# Shaping a minibinder for a DUF1285 protein

The target, a DUF1285 domain-containing protein from Oceanospirillaceae: MNLEDISKAFDLDKVQVYPLDKWTPDLSGDIDIRVTKDGRWFHEGGEVRRKPLLRLFASIVKQEGNEFFLVTPVEKWRIQVEDTPLHVISLIGEPDTGVSAVLSNGQVEPLGGNREITLTKLDENDIPVIATAQGLAARFLRSAYYQLLEMGELTESGFSIRSGQNLITFAL

The starting minibinder: NEERIRELEEFIRQLEAAISHFENTYDELESRGELTPSRKRWLLRTIREMKEDLEAAERELEELKQ

Co-folded model of the target and the binder:
């Protein structure tokens, strides 16, 4: 499978939510793609670095149970995901008006409210994971996590970040 | 690789500021007797992780500039 062949079906200049549930092709096979714990993508051992292509691939990941696939209208390829399929690459907004996560698939999602943010182990570190609107998990990149910490305060019982009317808290 | 260099330089600046901030927080809490065992553990671990990330970012930046 050639990565350029997959990308030809899409407009790389646009950020879109694709109707992956409506695309039901038969499994085409396995593709040697690995999404690492720190959000990098490898194809046949070579790092994929083109940001529009990375955003596209992240936007067409479908999860079925514990398996992950890249899905187009006509093809379905199994990939390997070491931790989470998506990542929070940066934060935008302000604590007093609301903070949002910029995801690796180009989507922007508000932090706080009914969207769960949890600290889970990544190797020896506790790094936040958000459950995204599309049902995929997104681990914070280190830089995004440090942005989050800079927005918050160490309290007596933990760490707290205000996001508009919502309060995000982590126990120590 | 110019975009990656810019990203690393920004991350390094972020890390240096954050490390200084949390080191100051540690010292302030200690001086006031408010550095509980859980706060101490969290601050020391977080500072250590930031310093490890800083060293890794500096190594990658040096490699890209060669």
């Amino acid at each position: 499978m050639n990565l350029e062949d997959i990308s030809k079906a899409f407009d790389l200049d646009k950020v879109q939510v694709y109707p992956l549930d409506k695309w039901t092709p038969d499994l085409s096979g396995d593709i040697d793609i690995r999404v690492t714990k720190d959000g990098r993508w490898f194809h046949e051992g070579g790092e994929v670095r083109r940001k529009p292509l990375l955003r596209l691939f992240a936007s067409i990941v479908k999860q079925e149970g514990n398996e992950f696939f890249l899905v187009t209208p006509v093809e379905k390829w199994r990939i390997q995901v070491e931790d989470t399929p998506l990542h929070v690459i940066s934060l935008i907004g302000e604590p007093d008006t609301g903070v949002s996560a910029v995801l690796s698939n180009g989507q922007v999602e508000p932090l706080g409210g009914n969207r769960e943010i949890t600290l889970t182990k990544l190797d020896e570190n506790d790094i936040p994971v958000i459950a995204t609107a599309q049902g995929l998990a997104a681990r914070f990149l280190r830089s995004a996590y440090y942005q989050l910490l800079e927005m918050g305060e160490l309290t007596e019982s933990g760490f707290s970040i205000r996001s508009g009317q919502n309060l995000i808290t982590f126990a120590l | 690789n110019e975009e990656r260099i810019r990203e690393l330089e920004e991350f390094i600046r972020q890390l240096e500021a954050a490390i200084s901030h949390f080191e100051n927080t540690y010292d302030e809490l200690e001086s006031r007797g408010e550095l509980t065992p859980s706060r101490k553990r969290w601050l020391l671990r977080t500072i250590r992780e930031m310093k490890e990330d800083l060293e890794a970012a500096e190594r990658e930046l040096e490699e890209l500039k060669q």

The site centres on a target helix carrying R142, S143, Y146 and L149, flanked by N125, D126, L154, F159 and L172. The binder lays two helices against this surface, and near the start of helix 1 its E3 and E7 form salt bridges with target K51. All structures and outcomes here are computed predictions, and none is a laboratory measurement.

The binder has 66 residues, so any higher number belongs to the target; lower numbers are the binder's unless marked as the target's. Each mutant is made from the current lead, which at first is the starting design.

## The central helix and target K51

On helix 1, Q14 hydrogen-bonds to the backbone of S143, while T46 on helix 2 only grazes L149. Is it correct to say that Q14I+T46N outperforms the starting design?

Result: Yes, it is predicted to outperform it by a wide margin, and it becomes the current lead. I14 packs against Y146 and Q147, and N46 lightly touches Y145 and L149. A17 and H21 also settle against E150, with H21 bonding to the backbone of G152. Better nonpolar packing by isoleucine is a plausible cause, though the two mutations are not tested separately.

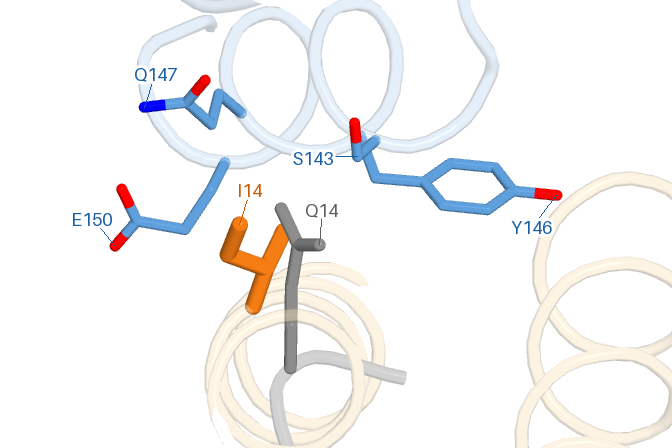
Q14I beside target S143, Y146, Q147 and E150, with the old side chain gray, the new one orange and target residues blue. Throughout, dashed lines are the polar contacts of just the one model drawn; the text follows the consensus of the predictions, so the two can differ.

E3 pairs with target K51, and L29, at the other end of helix 1, brushes L154. In which bin does E3Y+L29A belong: stronger binder, weaker binder, or no change?

Result: No change is predicted, so the lead stays. Y3 packs against target K51 and hydrogen-bonds to it, which may compensate for the lost salt bridge. A29 remains marginal, and L154 trades its contacts with W42 and L43 for one with T25.

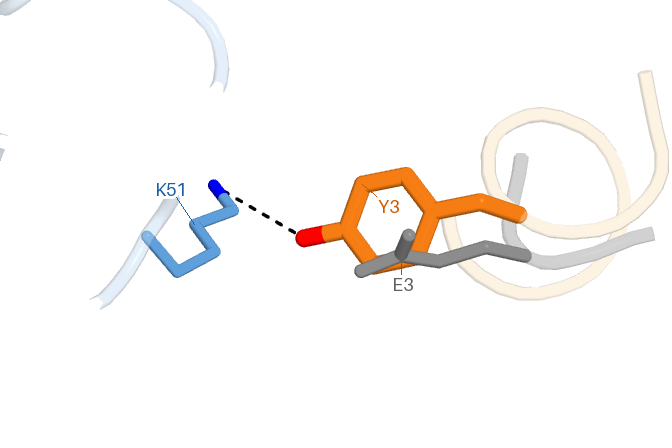
E3Y next to target K51.

On helix 2, E49 skims N125 and Y146, and M50 rests against Y146. Which better describes E49L+M50L: a stronger binder than the current lead, or a weaker one?

Result: Neither; it is expected to bind equivalently and is not kept. L50 maintains the Y146 contact, L49 hardly reaches N125, and W42 loses L149. Leucine seems an adequate substitute for methionine at 50, while at 49 it finds no new surface.

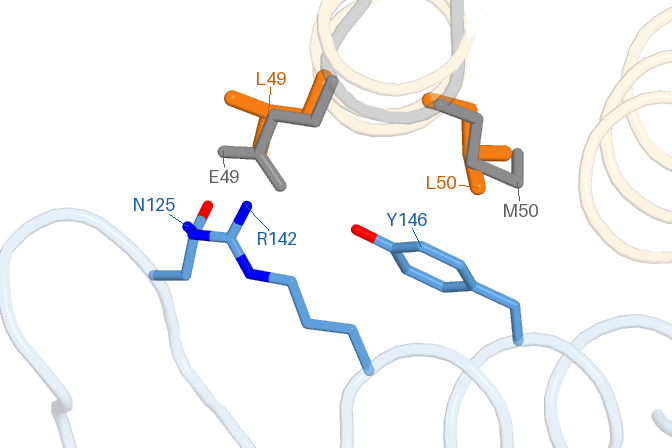
E49L+M50L near target N125, R142 and Y146.

## Around E150, R142 and Y146

A17 lies against E150, and T25, two turns along helix 1, just reaches L154. Would you rate A17I+T25F as positive, negative, or null for affinity?

Result: Strongly negative in the prediction, and the mutant is dropped. I17 still meets E150, and F25 spreads over E153, L154 and F159, while R39 loses its packing on L154. The added contacts do not explain the decline, though two larger side chains may hinder the seating of the helix.

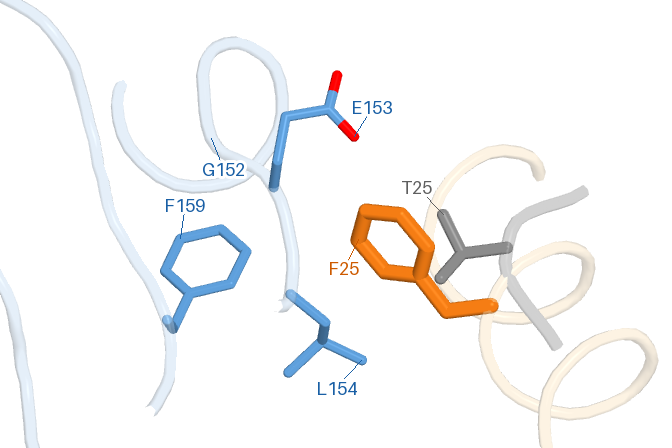
T25F beside target G152, E153, L154 and F159.

D53 on helix 2 forms a salt bridge with R142, and both packs against and hydrogen-bonds to Y146. A17 touches E150. Would A17N+D53V bind less well than the current lead?

Result: Yes, far less well by prediction, so the lead stands. The binder adopts a different pose, with N17 grazing target Q16 and Y18, and V53 grazing V74. Valine offers neither the charge nor the hydrogen-bond acceptors of aspartate, so a lost anchor is a likely explanation, although A17N may contribute.

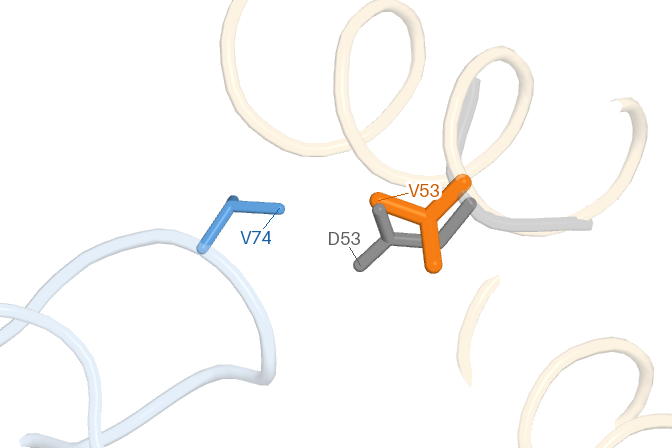
D53V near target V74, with the old binder laid onto the new pose.

L15 on helix 1 packs against Y146, and R45 on helix 2 has a glancing contact with D126. Is it fair to say that L15W+R45K outperforms the current lead?

Result: No, it is predicted to underperform and is set aside. W15 contacts S143 and Y146, and K45 hydrogen-bonds to N125, but F11 and I14 both lose Y146. The large indole ring probably takes its place at its neighbours' expense.

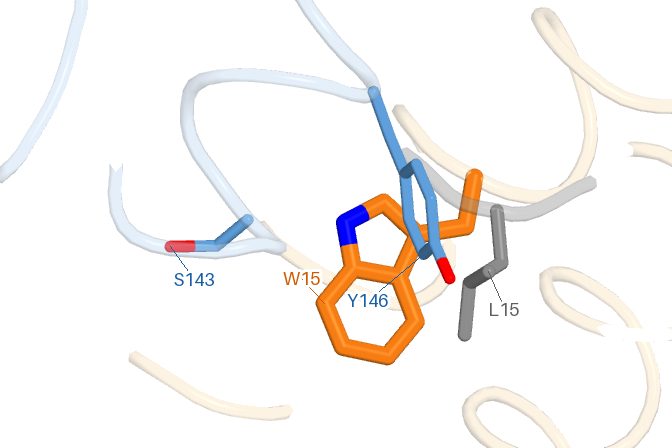
L15W with target S143 and Y146.

I14 lies on Y146 and Q147; a turn later, A18 lightly touches Y146 and E150. Where would you sort I14L+A18G: stronger, weaker, or unchanged?

Result: A weaker binder, as modelled, and it is not kept. L14 retains both contacts and adds S143, and the G18 backbone hydrogen-bonds to E150. However, A17 and H21 leave E150, and H21 loses its bond to G152. Glycine tends to destabilize helices, and either mutation could shift this stretch.

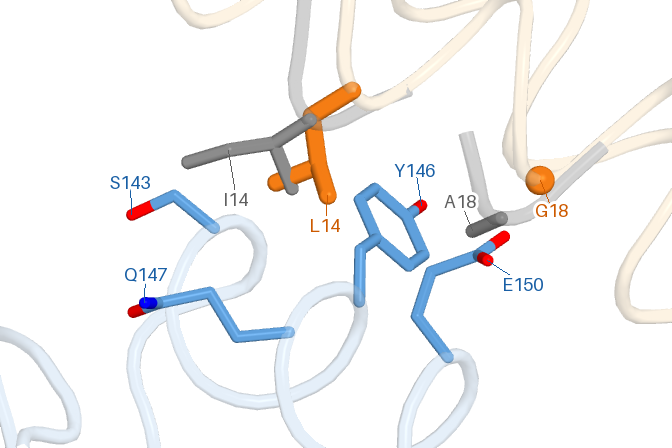
I14L+A18G alongside target S143, Y146, Q147 and E150.

## The rim and the faces toward Y146

Neither S31 on helix 1 nor R48 on helix 2 has a lasting contact with the target. Is S31A+R48K better described as a stronger binder than the current lead, or a weaker one?

Result: Neither; predicted binding is equivalent, and the lead is unchanged. A31 and K48 also stay clear of the target, which probably explains why these mild swaps matter so little.

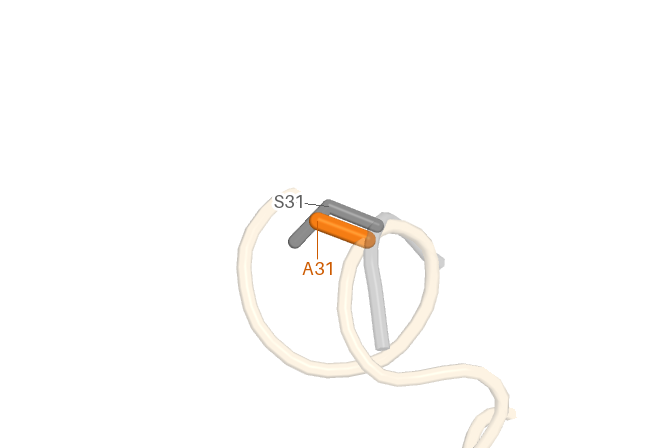
S31A, with no target residue close enough to be drawn.

E3 makes its salt bridge with target K51, and A18 sits just within reach of Y146 and E150. Is E3A+A18H positive, negative, or null for affinity?

Result: Negative, with a large predicted loss, so it is discarded. A3 lets go of the target. H18 packs against Y146 and E150 and bonds to the Y146 backbone, but I14 loses Y146 and Q147, and A17 loses E150. Histidine may wedge helix 1 away, a cost that new polar contacts on helix 2 apparently cannot repay.

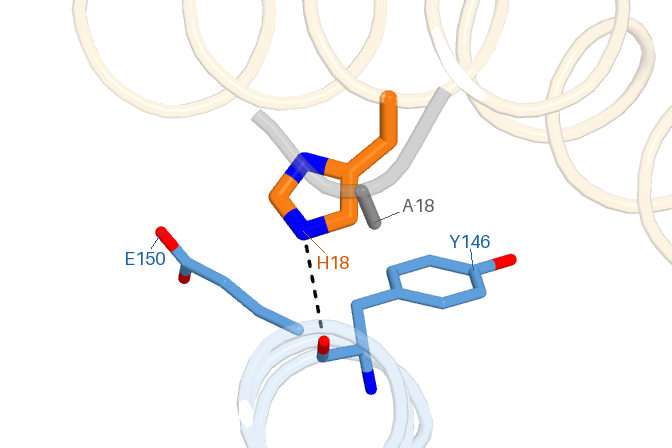
A18H beside target Y146 and E150.

A17 rests on E150 and M50 on Y146, one from each helix. Would A17Y+M50Y bind less well than the current lead?

Result: Yes, it is predicted to bind far less well, and the lead stays. No reliable arrangement of the complex emerges, so there are no new contacts to read. One guess is that the tyrosine rings need more room than this interface offers.

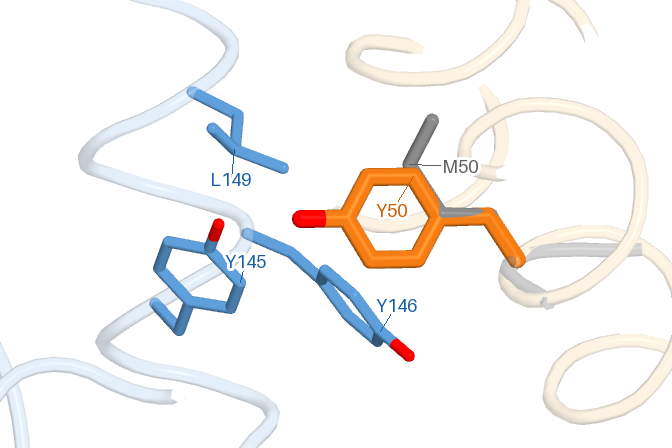
M50Y near target Y145, Y146 and L149, with the mutant laid onto the earlier design's pose.

L15 packs against Y146, while E49 only skims N125 and Y146. Is it correct to say that L15I+E49M outperforms the current lead?

Result: Yes, it is predicted to bind better and becomes the lead, carrying Q14I+T46N along. I15 keeps Y146. M49 packs against N125, I127, R142, Y145 and Y146, and its backbone hydrogen-bonds to Y146. N46 and M50 gain L149, W42 exchanges L154 for L119, and A17 leaves E150. Long, flexible methionine appears to fill a recess that glutamate and branched leucine do not, though I15 may share the credit.

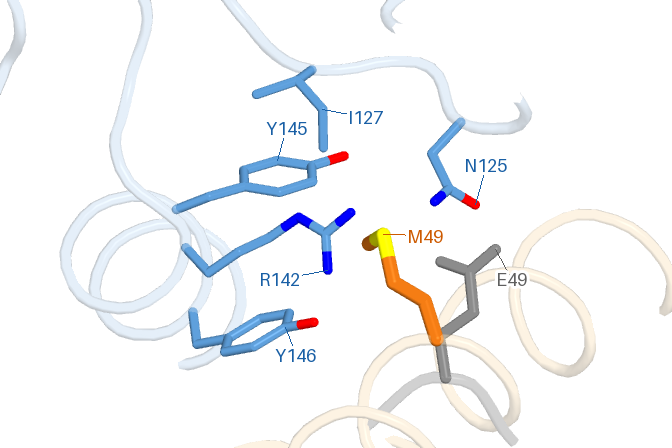
E49M among target N125, I127, R142, Y145 and Y146.

## The patch around L149, F159 and L172

S38, early in helix 2, grazes L172, and M50 now lies against Y146 and L149. Which bin fits S38V+M50Y: stronger binder, weaker binder, or no change?

Result: A much weaker binder in the prediction, and it is dropped. V38 packs against L172 and Y50 keeps both partners, but helix 1 suffers: I14 loses Q147, A18 loses Y146, and H21 loses its bond to G152. Both mutants containing M50Y fare badly, suggesting that the rigid ring pries the surfaces apart.

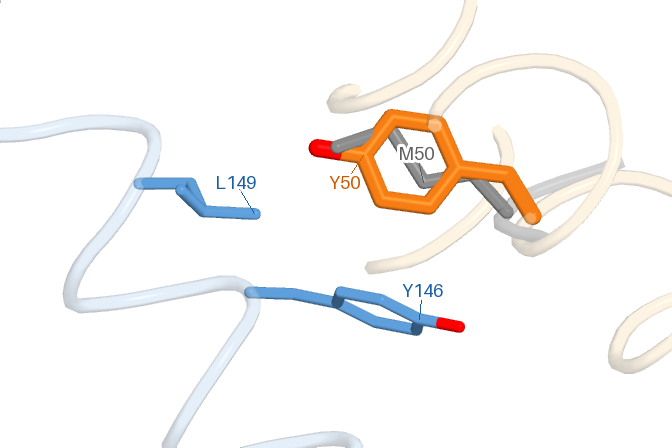
M50Y with target Y146 and L149.

On helix 1, I14 covers Y146 and Q147, and F22 sits against L149 and F159. Is I14K+F22R a stronger binder than the current lead, or a weaker one?

Result: A weaker one, as computed, so the lead holds. R22 forms a salt bridge with E150 and bonds to the L149 backbone, but K14 finds no stable partner. F11 loses R142 and S143, and E3 loses target K51. The new polar links seem a poor exchange for nonpolar packing, perhaps because charged groups are costly to take out of water.

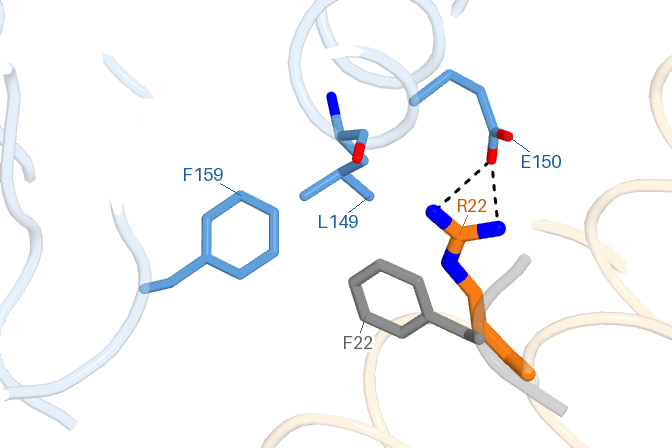
F22R beside target L149, E150 and F159.

R13 on helix 1 has no regular target partner, whereas W42 on helix 2 nestles among L119, F159, F170 and L172. How would you rate R13E+W42F for affinity: positive, negative, or null?

Result: Null, most likely, on the prediction, and the lead is retained. E13 stays off the target. F42 holds F159 and L172 without reaching L119 or F170, and N46 gains a hydrogen bond to Y145. A smaller aromatic ring appears sufficient for this greasy patch.

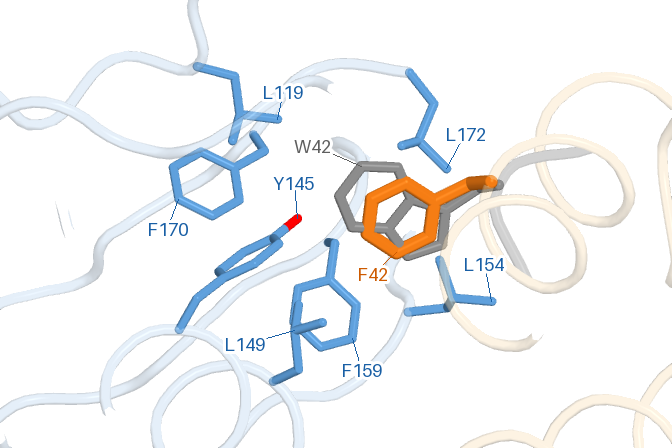
W42F amid target residues including L119, F159, F170 and L172.

H21 packs against E150 and bonds to the G152 backbone. R39, on helix 2, lies along L154 and bonds to the T155 backbone. Would H21K+R39F bind less well than the current lead?

Result: Yes, it is expected to bind less well and is not kept. K21 bonds to the backbones of L149, E150 and G152 and touches L154, while F39 packs against T155, E156, G158 and L172. Far away, E3 and E7 lose target K51, and F11 loses R142. Local gains may tilt the binder and loosen its other end.

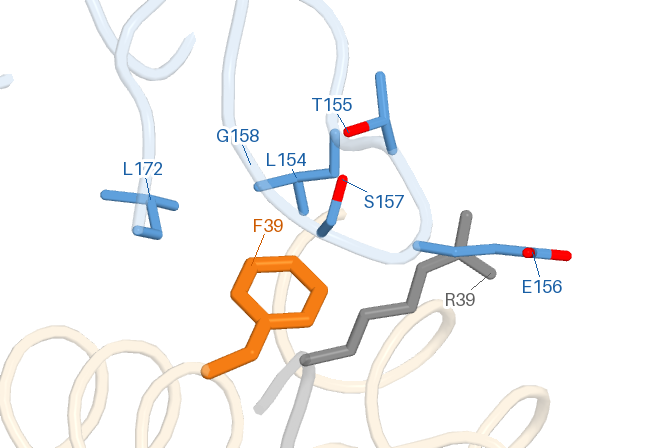
R39F beside target L154, T155, E156, S157, G158 and L172.

A18 now packs against Y146, and W42 contacts L119, F159, F170 and L172. Can we say that A18N+W42L outperforms the current lead?

Result: No, it is predicted to underperform badly, and the lead stays. N18 bonds to the Y146 backbone, while I14 loses Q147 and H21 loses E150 and G152. L42 touches L154, G158 and L172 but misses F159, which both aromatic residues reach. Crowding at 18, poorer filling at 42, or both could be responsible.

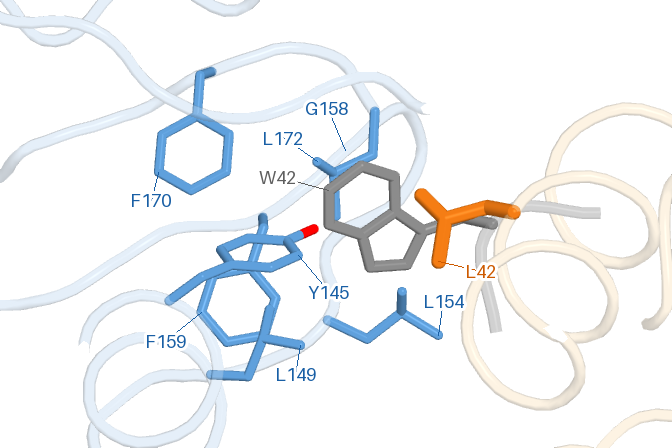
W42L with target residues including L154, G158, F159, F170 and L172.

## Along helix 1

I15 and A18 both press against Y146. Does I15Y+A18V sort as a stronger binder, a weaker binder, or no change?

Result: A far weaker binder by prediction, and it is discarded. The binder cannot be placed with confidence, so contacts offer no explanation. Both mutations add bulk beside Y146, and crowding would be consistent with the earlier mutants containing L15W, A18H or A18N.

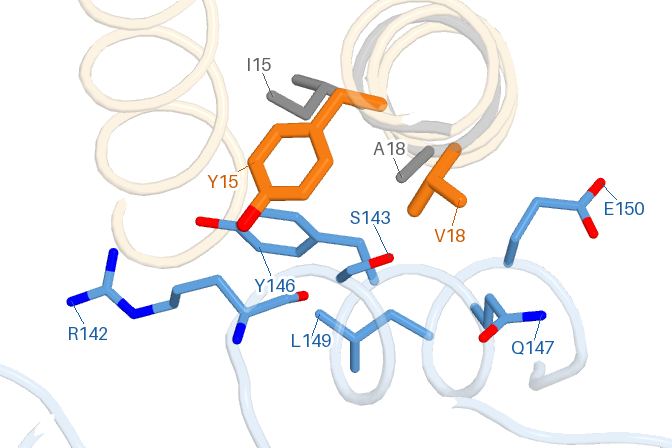
I15Y+A18V laid onto the earlier design's pose, near target R142, S143, Y146, Q147, L149 and E150.

I14 meets Y146 and Q147, and F22 meets L149 and F159. Which describes I14L+F22T better: stronger than the current lead, or weaker?

Result: Weaker, as modelled, so it is not carried forward. L14 touches S143 and Q147 but not Y146, and T22 has no lasting contact. M49 also loses its packing on Y146, and H21 its bond to G152. Threonine is probably too short to replace the phenyl ring, although I14L appears in an earlier losing mutant too.

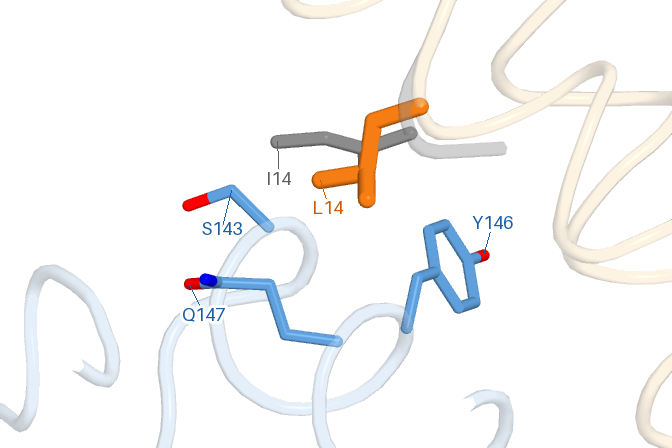
I14L beside target S143, Y146 and Q147.

E3 forms a salt bridge with target K51, and S38 on helix 2 brushes L172. Is E3W+S38I positive, negative, or null for affinity?

Result: Most likely null, as computed, and the lead stands. W3 packs against target K51 and I38 against L172, while N46 loses L149. These peripheral positions seem tolerant. That also points toward A18H and M50Y as the larger problems in their earlier pairings with E3A and S38V.

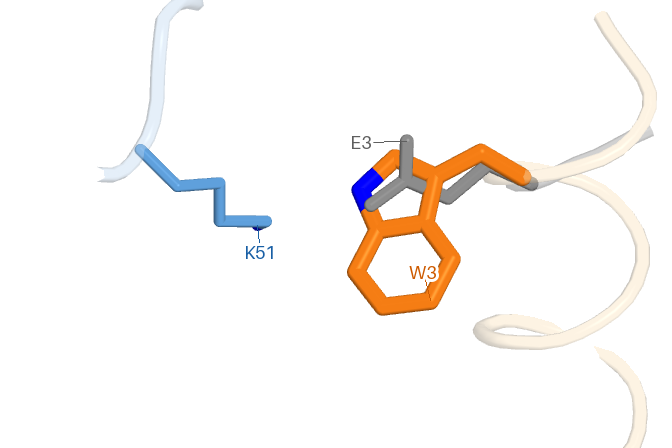
E3W next to target K51.

## The whole interface

The best design overall is Q14I+L15I+T46N+E49M. It is predicted to bind far better than the starting design, with a confidently modelled interface.

Its sequence: NEERIRELEEFIRIIEAAISHFENTYDELESRGELTPSRKRWLLRNIRMMKEDLEAAERELEELKQ

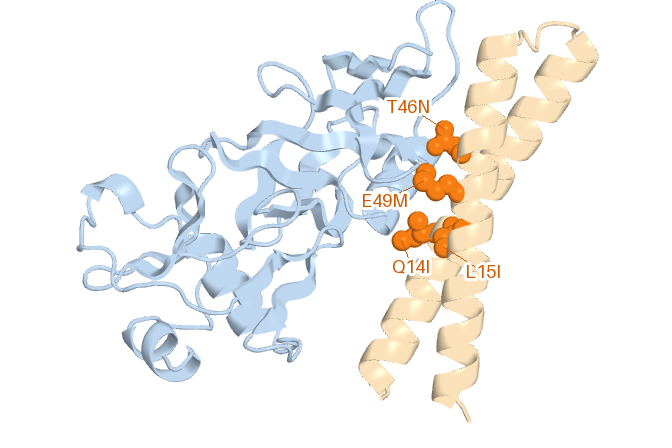
The final complex, with the target pale blue, the binder pale orange and the side chains of Q14I+L15I+T46N+E49M as orange spheres.

What does this target want from a binder? Because the mutations come in pairs, lessons about single positions are inferences. The predictions favor a snug, mostly nonpolar collar around target Y146, built from F11, I14, I15, A18, M49 and M50. Isoleucine suits 14, isoleucine or leucine suits 15, and alanine suits 18. Position 49 favors a flexible methionine reaching toward I127 and Y145, while 50 accepts methionine or leucine.

Next to that collar, the predictions favor aromatic rings against target F159: phenylalanine at 22, and tryptophan or phenylalanine at 42. L43 and N46 add packing on L154 and L149, respectively. Polar residues appear to set the orientation, with D53 engaging R142 and Y146, H21 and R39 bonding to the loop backbone at G152 and T155, and E3 and E7 pairing with target K51. Position 3 also tolerates an aromatic residue.

The predictions disfavor large rings at 15 and 50, any tested replacement of A18, larger residues at 17, positive charges at 14 and 22, and removal of the D53 carboxylate. Above all, they favor side chains that fill available space while leaving both helices seated, since a new contact often comes with the loss of others nearby.